# Editing a nanobody against Immunity protein 8

The target was Immunity protein 8 from *Deinococcus hopiensis*.

Target sequence: MSSGWSAGTERLPHPYNYGVTYQAEIQSWNIFGDWREPEEYEPADQQDFNLILQFEVGFLGEVGNEVFSIHVASLRFLQRSLLESRVVPLVQSIIVEQWDFSQIRRAIEDHLSNQQYENWEQLQRRTRLIGRSEFD

Starting nanobody (numbered sequentially, like the target): QVQLQESGGGLVQAGGSLRLSCAASGSTSFINAMGWYRQAPGKEREQVAGINSEGTTKYADSVKGRFTISRDNDTVYLQMNSLKPEDTAVYYCAAHAWLGPFSPDVGKYWGQGTQVTVSS

In silico complex, binder last:
């Protein structure tokens, strides 16, 4: 990010922690619209489901977090949807053959942990590639 | 938007029963779950019971066996039996809406609350 000045306008400087980077941390998980813990959750058909998984993301060792939602759907659900609608406009989605929370969690964690972050905006942008912010 | 209206709260003696109702209005076709939360003075709001569009229910351990959640269209009910003074709280209805089946476009809506007071 450049802190340079532009002619006729000025954005106020804010404090920077030069050279400091942060690791992402997912602090909690839940199934949107369901009270069961994701570790205990079982869809009626493990190979045919459509749901929203929510998670709180923040920086390891820092206060603060933000809730993101990600669409998780089985391949069979999407195949039926294509038969009905011809086009399925997927947004911020993970597609799986069957429900396996451990594998889904790891995929989301790997997406966030494959880089470090200089600030919150970078974390938000990275996470928005796969999920929708509570503030969107 | 979704609006929620609770009713059925009041004063009851320990051991008694109450039935709470929550009617949803507005964009209700997107509601995929409804439930009840409660908040006692000086405490954090806690989830009490939930029911999803498939009829699957869940309860807090503190109310299992005493409370029953049910749903009829866009109205959810909480039957509260064997009430204890520690059940005294403001009870809030909540609705979870999923606005698009192929994206994580979600919302959460709250009622204004109904007071339940259980006297010893």
């Amino acid at each position: 990010m450049s802190s340079g000045w532009s002619a006729g306008t000025e954005r106020l400087p804010h404090p920077y922690n030069y050279g400091v980077t942060y690791q992402a941390e997912i602090q909690s998980w839940n199934i949107f619209g369901d009270w069961r813990e994701p570790e205990e959750y079982e869809p009626a058909d493990q190979q045919d489901f459509n749901l929203i998984l929510q998670f709180e993301v923040g920086f390891l060792g820092e206060v603060g977090n933000e809730v993101f939602s990600i669409h998780v759907a089985s391949l069979r659900f999407l195949q039926r949807s294509l038969l009905e609608s011809r086009v399925v406009p997927l947004v911020q989605s993970i597609i799986v053959e069957q429900w396996d929370f451990s594998q889904i969690r790891r995929a989301i964690e790997d997406h966030l942990s494959n880089q470090q972050y200089e600030n919150w905006e970078q974390l938000q942008r990275r996470t928005r590639l796969i999920g929708r912010s509570e503030f969107d | 938007q979704v609006q929620l209206q609770e009713s059925g709260g009041g004063l009851v003696q320990a051991g008694g029963s109450l039935r709470l109702s929550c009617a949803a209005s507005g964009s209700t076709s997107f509601i995929n779950a409804m439930g009840w939360y409660r908040q006692a003075p000086g405490k954090e709001r806690e989830q009490v019971a939930g029911i999803n569009s498939e009829g699957t229910t869940k309860y807090a351990d503190s109310v299992k066996g005493r409370f029953t959640i049910s749903r009829d269209n866009d109205t959810v009910y909480l039957q509260m039996n064997s009430l204890k003074p520690e059940d005294t709280a403001v009870y809030y209805c909540a609705a979870h809406a999923w606005l698009g089946p192929f994206s994580p476009d979600v919302g959460k809506y709250w009622g204004q609350g109904t007071q339940v007071t259980v006297s010893s």

All structures and effects on binding are computed estimates that have not been tested experimentally.

## Design 1: F102L

Binder F102, in CDR3, lay against target F77, L78, S81, V88, P89 and L90, and its backbone hydrogen-bonded to that of V91. For F102L, the predicted binding verdict was strongly unfavorable, and the starting design remained the current lead. The variant could not be placed reliably on the target. Leucine is hydrophobic too, so this patch probably needed the size or flat shape of the ring.

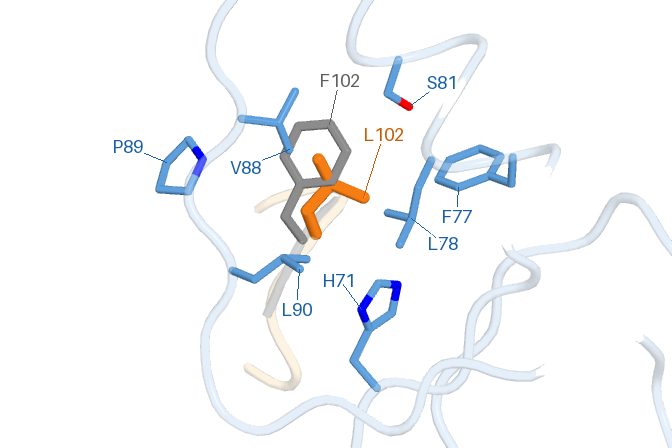
F102L beside target F77, V88 and L90, with the old side chain gray, the new one orange and target residues blue. The close-ups each come from a single predicted structure, whose polar contacts are dashed; the text goes by what most predictions agree on, which may be fewer bonds.

## Design 2: P101D/F102Y

The backbone of binder P101 hydrogen-bonded to target N50 and H71, next to F102. P101D/F102Y yielded a much looser predicted binder than the current lead. No dependable pose emerged. Aspartate removes proline's backbone restraint, and tyrosine brings a hydroxyl to a largely nonpolar patch, so either could have been responsible.

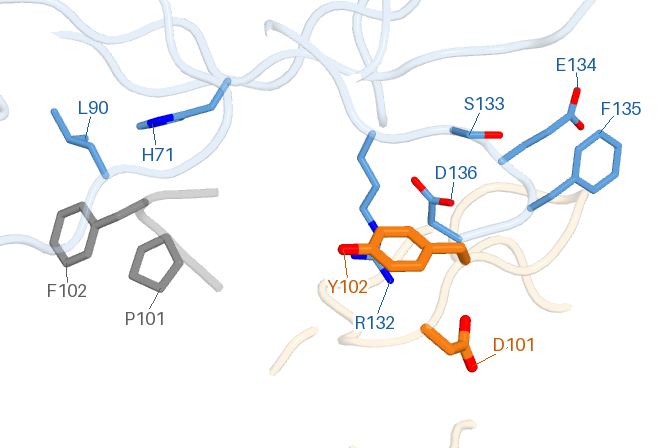
P101D/F102Y laid onto the earlier pose, with target H71, L90 and R132.

## Design 3: N32K/F102T/P104L

Binder N32, in CDR1, touched target F32. Binder F102 occupied its hydrophobic patch, and P104 rested on target S69, I70, Q92 and R132. Introducing N32K/F102T/P104L decreased the predicted affinity. The binding mode was uncertain. Losing the ring at 102 was a plausible cause, though the other edits could have contributed.

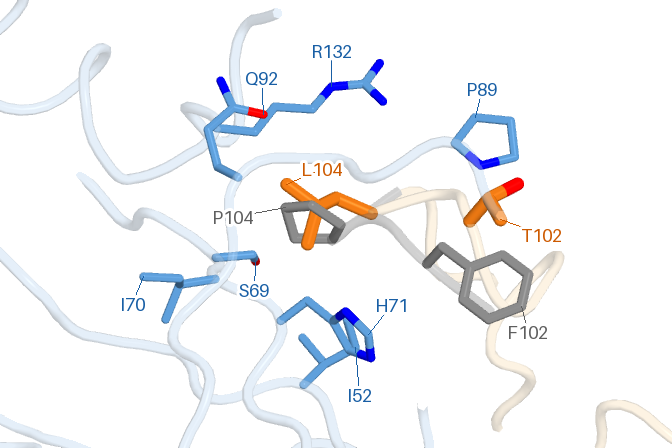
F102T and P104L with target S69, I70, H71, Q92 and R132.

## Design 4: K58Y/V106I

Binder K58, in CDR2, lay along target W35, and V106, in CDR3, touched target F32 and I52. The predicted verdict on K58Y/V106I was favorable, and this became the current lead. Both new residues kept the same partners. Tyrosine offers tryptophan a broad aromatic face and isoleucine adds nonpolar bulk, so closer packing at either site could explain the gain.

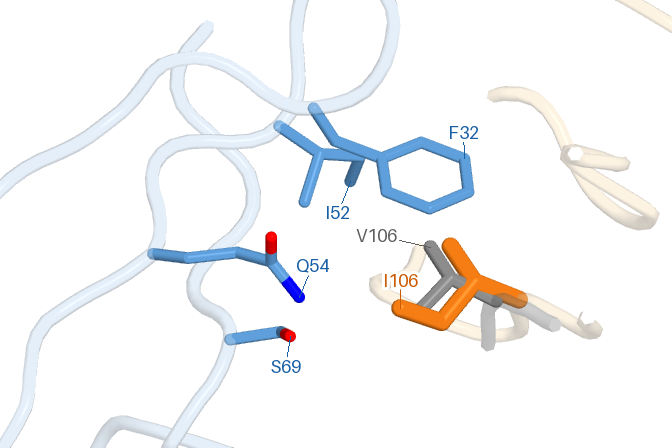
V106I beside target F32, I52, Q54 and S69.

## Design 5: H96Y/P101T/S103M

In CDR3, H96 touched target F32, the P101 backbone bonded to target N50 and H71, and S103 touched target V91. Applied to the current lead, H96Y/P101T/S103M gave a far looser binder in the model.

The pose shifted. Y96 reached target F32 and G33, T101 traded the backbone bonds for contact with V88, and M103 only grazed V91. Binder E54 and W98 gained hydrogen bonds, but F102 lost target F77 and framework Q47 lost target W35. The new bonds apparently did not make up for disturbing those aromatic contacts.

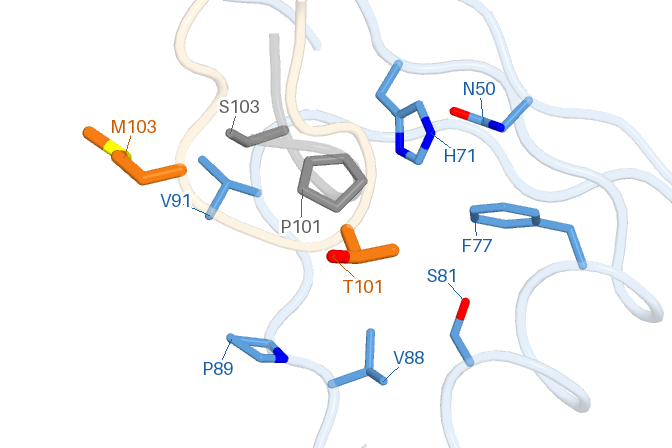
P101T and S103M with target N50, H71, V88 and V91.

## Design 6: F102Y/I106P

Binder F102 sat against the patch around target F77, and I106 covered target F32 and I52. Introducing F102Y/I106P sharply lowered the computed affinity. The complex had no trustworthy pose. Both designs with Y102 had fared badly, which suggested an unwelcome hydroxyl, although neither tested it alone.

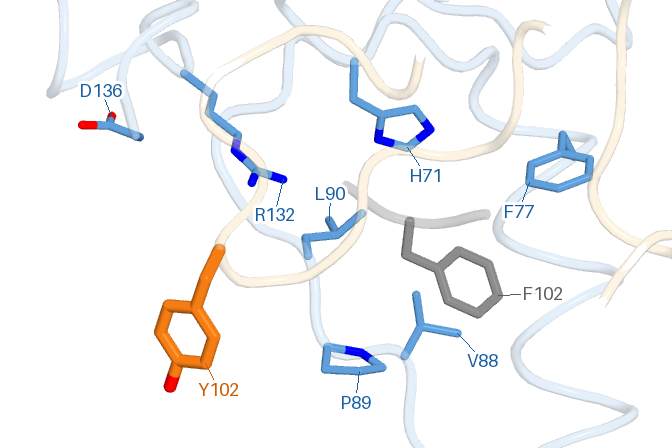
F102Y laid onto the earlier pose, with target F77, V88, P89 and L90.

## Design 7: Y58L/P101F/D105I

Binder Y58 contacted target W35, P101 made its backbone bonds, and D105 formed a salt bridge with target R132. Looking at Y58L/P101F/D105I, the predicted verdict was unfavorable. L58 still met W35, but F101 found no stable partner, and I105 touched R132 without being able to pair with its charge. The lost polar interactions probably mattered, though the edits could not be separated.

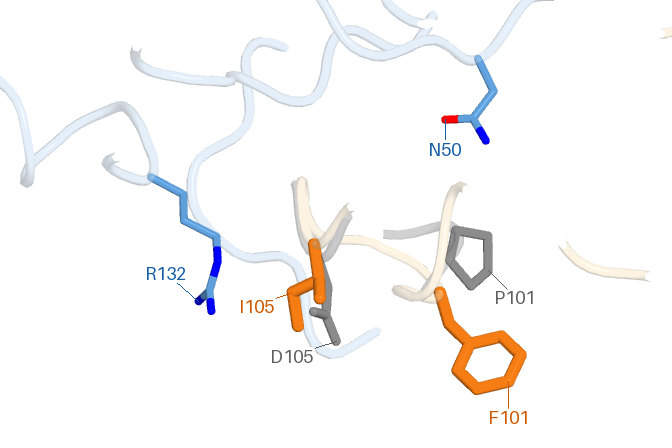
P101F and D105I with target N50 and R132.

## Design 8: Y58V/A97S

Binder Y58 lay on target W35, while A97, in CDR3, only brushed target F32. Y58V/A97S produced a much weaker predicted binder than the current lead. Its position on the target was unresolved. Valine may have been too short to cover W35, or the polar serine may have unsettled CDR3.

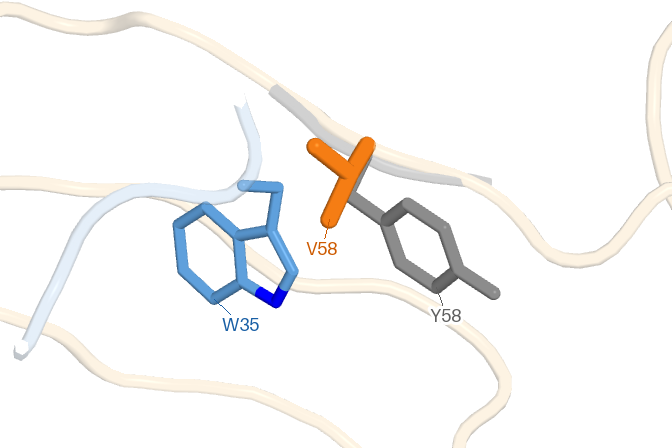
Y58V laid onto the earlier pose, beside target W35.

## Design 9: N32L/K108R

Binder N32 touched target F32, and K108, in CDR3, had no consistent target contact. Introducing N32L/K108R increased the predicted affinity, making this the current lead. L32 stayed against the target's ring, while R108 still lacked a partner. Leucine suits a phenyl ring better than a polar amide does, making it the likelier contributor, though it was not tested alone.

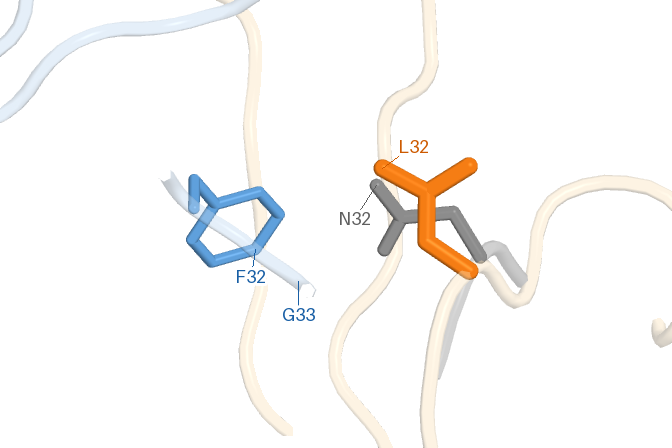
N32L beside target F32 and G33.

## Design 10: N52R

Binder N52, in CDR2, hydrogen-bonded to target D34 and the backbone of G33. The modeled verdict on N52R was favorable, and it joined the current lead.

Arginine kept the G33 bond, lay along D34 and W35, and formed a salt bridge with D34. Binder H96 also reached target G33. Binder E54 lost its salt bridge with target R36 but also its like-charge approach to D34, and Q47 lost its hydrogen bond to W35. Pairing with D34 apparently outweighed the losses and the nearby positive charge of R36.

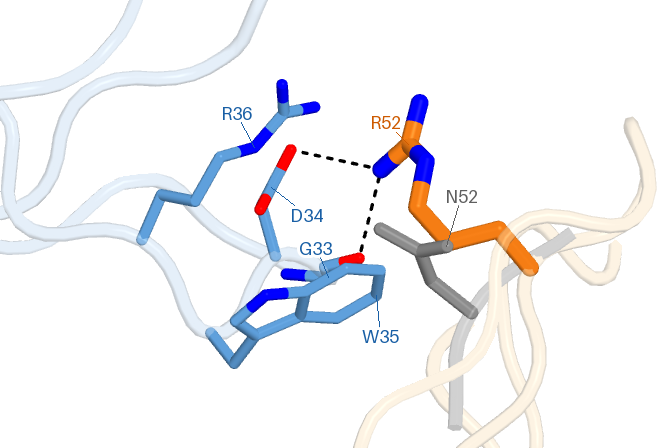
N52R with target G33, D34, W35 and R36.

## Design 11: T56S/W98M/I106P

Binder T56, in CDR2, touched target W35. In CDR3, W98 spanned target N50, L51, I52 and H71, and I106 met target F32 and I52. T56S/W98M/I106P yielded a tighter predicted binder and became the current lead.

The binder shifted on the target. S56 moved to target P43, M98 kept I52 and H71, and P106 kept F32. Binder L32 left target F32 for N50 and I52, while R52 gained target Y41. Binder A33 and R52 both lost their contact with target G33. The slimmer methionine may have made room for L32, but the gain belonged to the edits together.

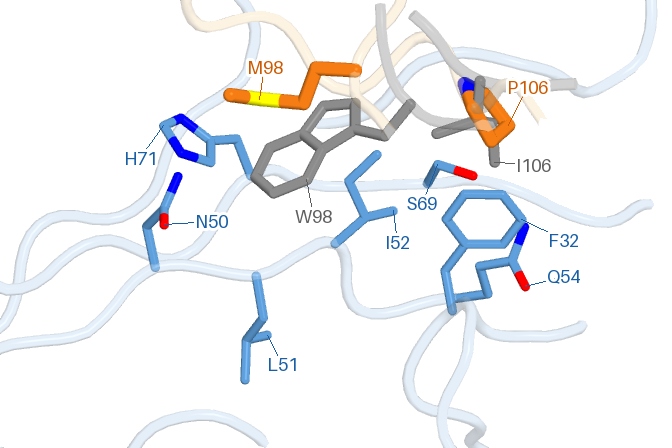
W98M and I106P with target F32, N50, I52 and H71.

## Design 12: M98W

Binder M98 lay against target I52 and H71, and this edit restored the original tryptophan. Introducing M98W greatly decreased the predicted affinity. The ring touched H71 but not I52. This isolated methionine's value in the current lead, where its flexible chain probably fitted a space that no longer suited a rigid, bulky ring.

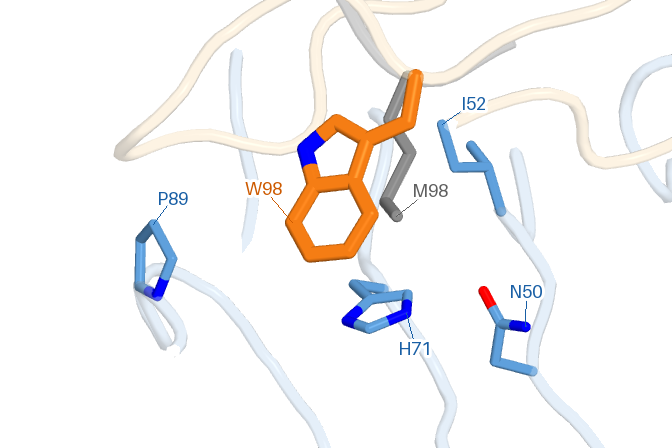
M98W with target N50, I52, H71 and P89.

## Design 13: P101L/G107A

In the current lead, P101 had no lasting target contact, and G107, also in CDR3, skimmed target F32. For P101L/G107A, the predicted verdict was neutral, and the edits were not kept. L101 brushed target S85, V87, V88 and P89, and A107 remained marginal to F32. Such glancing contacts probably buried too little surface to matter.

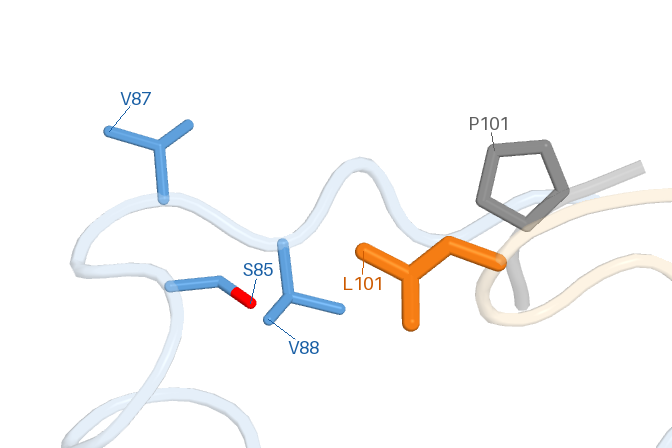
P101L beside target S85, V87 and V88.

## Design 14: Y58T/F102G

Binder Y58 now lay along target D34, W35 and R36 and hydrogen-bonded to the G33 backbone. Binder F102 contacted target F77, S81, V88 and L90. Applied to this binder, Y58T/F102G made the predicted binding much looser. No reliable complex was obtained. Removing both rings probably stripped packing from separate parts of the interface at once.

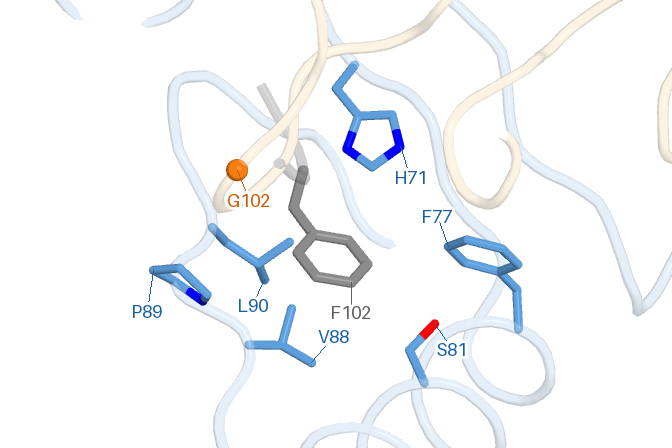
F102G laid onto the earlier pose, with target F77, S81, V88 and L90.

## Design 15: S56G/Y59I

In CDR2, S56 touched target P43, and Y59 lightly met target W35. Introducing S56G/Y59I reduced the computed affinity. G56 only skimmed W35, and I59 made no persistent contact. Binder R52 gained a bond to the target's N50 backbone, but E54 lost both P43 and its bond to the A44 backbone. CDR2 appeared to have loosened its hold on that target loop.

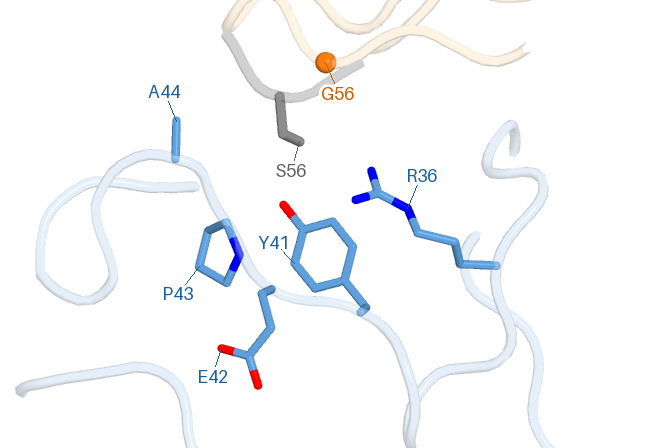
S56G near target Y41, E42, P43 and A44.

## Design 16: F102M/D105N

Binder F102 covered the F77 patch, and D105 paired with target R132. Looking at F102M/D105N, the predicted verdict was strongly unfavorable. The pose could not be established. Methionine lacks the flat ring and asparagine lacks the negative charge, so these seemingly conservative edits may each have removed the feature that mattered.

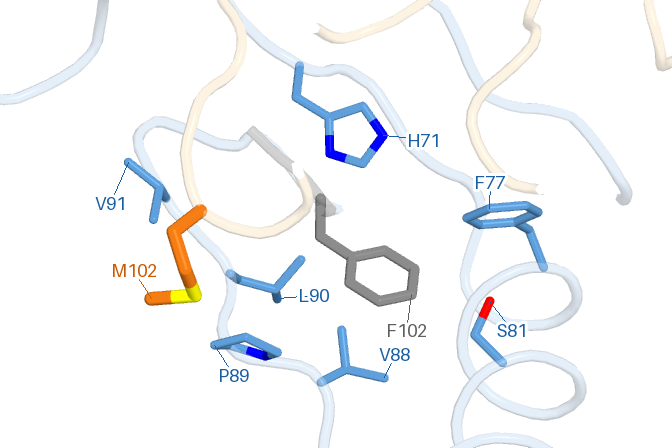
F102M laid onto the earlier pose, with target F77, S81, V88 and L90.

## Design 17: L32P/G55R

Binder L32 rested on target N50 and I52, and G55, in CDR2, lay at the edge of target A44. L32P/G55R gave a far weaker predicted binder than the current lead. No credible pose was found. Proline may have distorted CDR1 and shortened its reach, or arginine may have crowded a place suited to glycine.

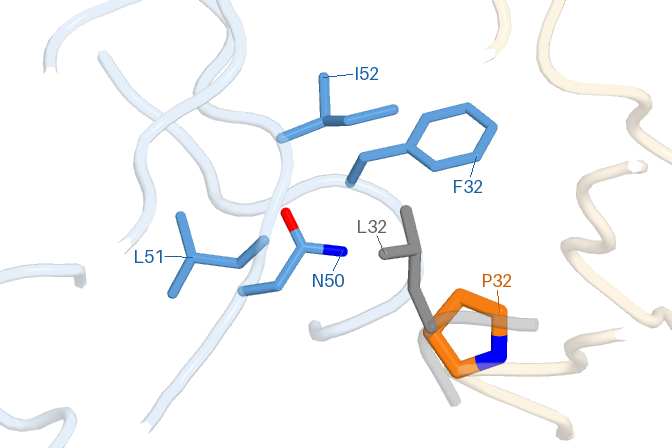
L32P with target F32, N50, L51 and I52.

## Design 18: P101L

Binder P101, which had no steady partner, was edited alone. Introducing P101L left the predicted affinity essentially unchanged, and the current lead stood. Leucine grazed target S85, V87 and V88, and binder F102 gained contact with target S93. As in design 13, position 101 seemed peripheral in this pose.

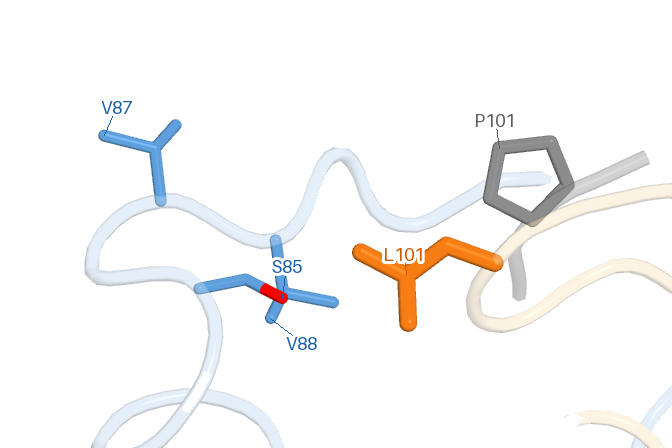
P101L with target S85, V87 and V88.

## The best design and what the target wants

Design 11 was the best overall, with a confidently modeled interface and far better predicted binding than the start. It carried N32L/N52R/T56S/K58Y/W98M/V106P/K108R.

Final sequence: QVQLQESGGGLVQAGGSLRLSCAASGSTSFILAMGWYRQAPGKEREQVAGIRSEGSTYYADSVKGRFTISRDNDTVYLQMNSLKPEDTAVYYCAAHAMLGPFSPDPGRYWGQGTQVTVSS

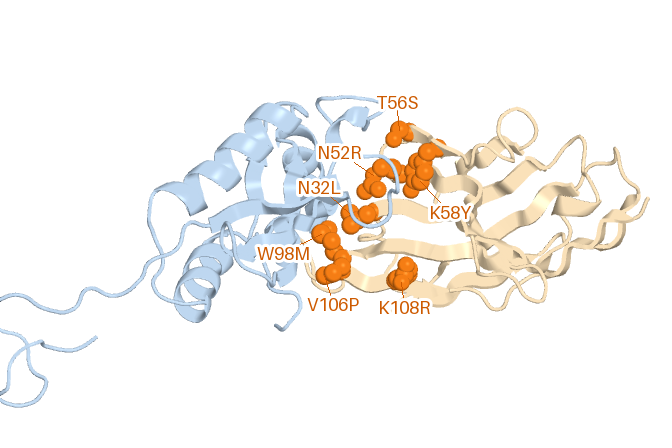
The final complex, with the target pale blue, the binder pale orange and side chains that differ from the start as orange spheres.

In CDR3, the predictions favored phenylalanine at 102, against target F77, S81, V88 and L90. Every design that replaced it fared worse and lacked a reliable pose, although only leucine was tested alone. They also favored keeping the negative charge of D105 opposite target R132 and P104 against target S69–H71, on evidence from combined edits. Binder H96 and P106 covered target F32. Around target I52, the preferred arrangement was flexible, nonpolar M98 together with L32 from CDR1.

In CDR2, the predictions favored positively charged R52 opposite target D34 and aromatic Y58 along target W35, which framework Q47 also touched. Binder E54 and the small S56 held the target's Y41–A44 loop.

The predictions argued against replacing F102 and against tryptophan at 98 in the final pose. Less directly, they disfavored shrinking Y58, neutralizing D105 and putting proline at 32. Extra hydrophobic bulk at 101, where it only skimmed the target, brought no predicted benefit.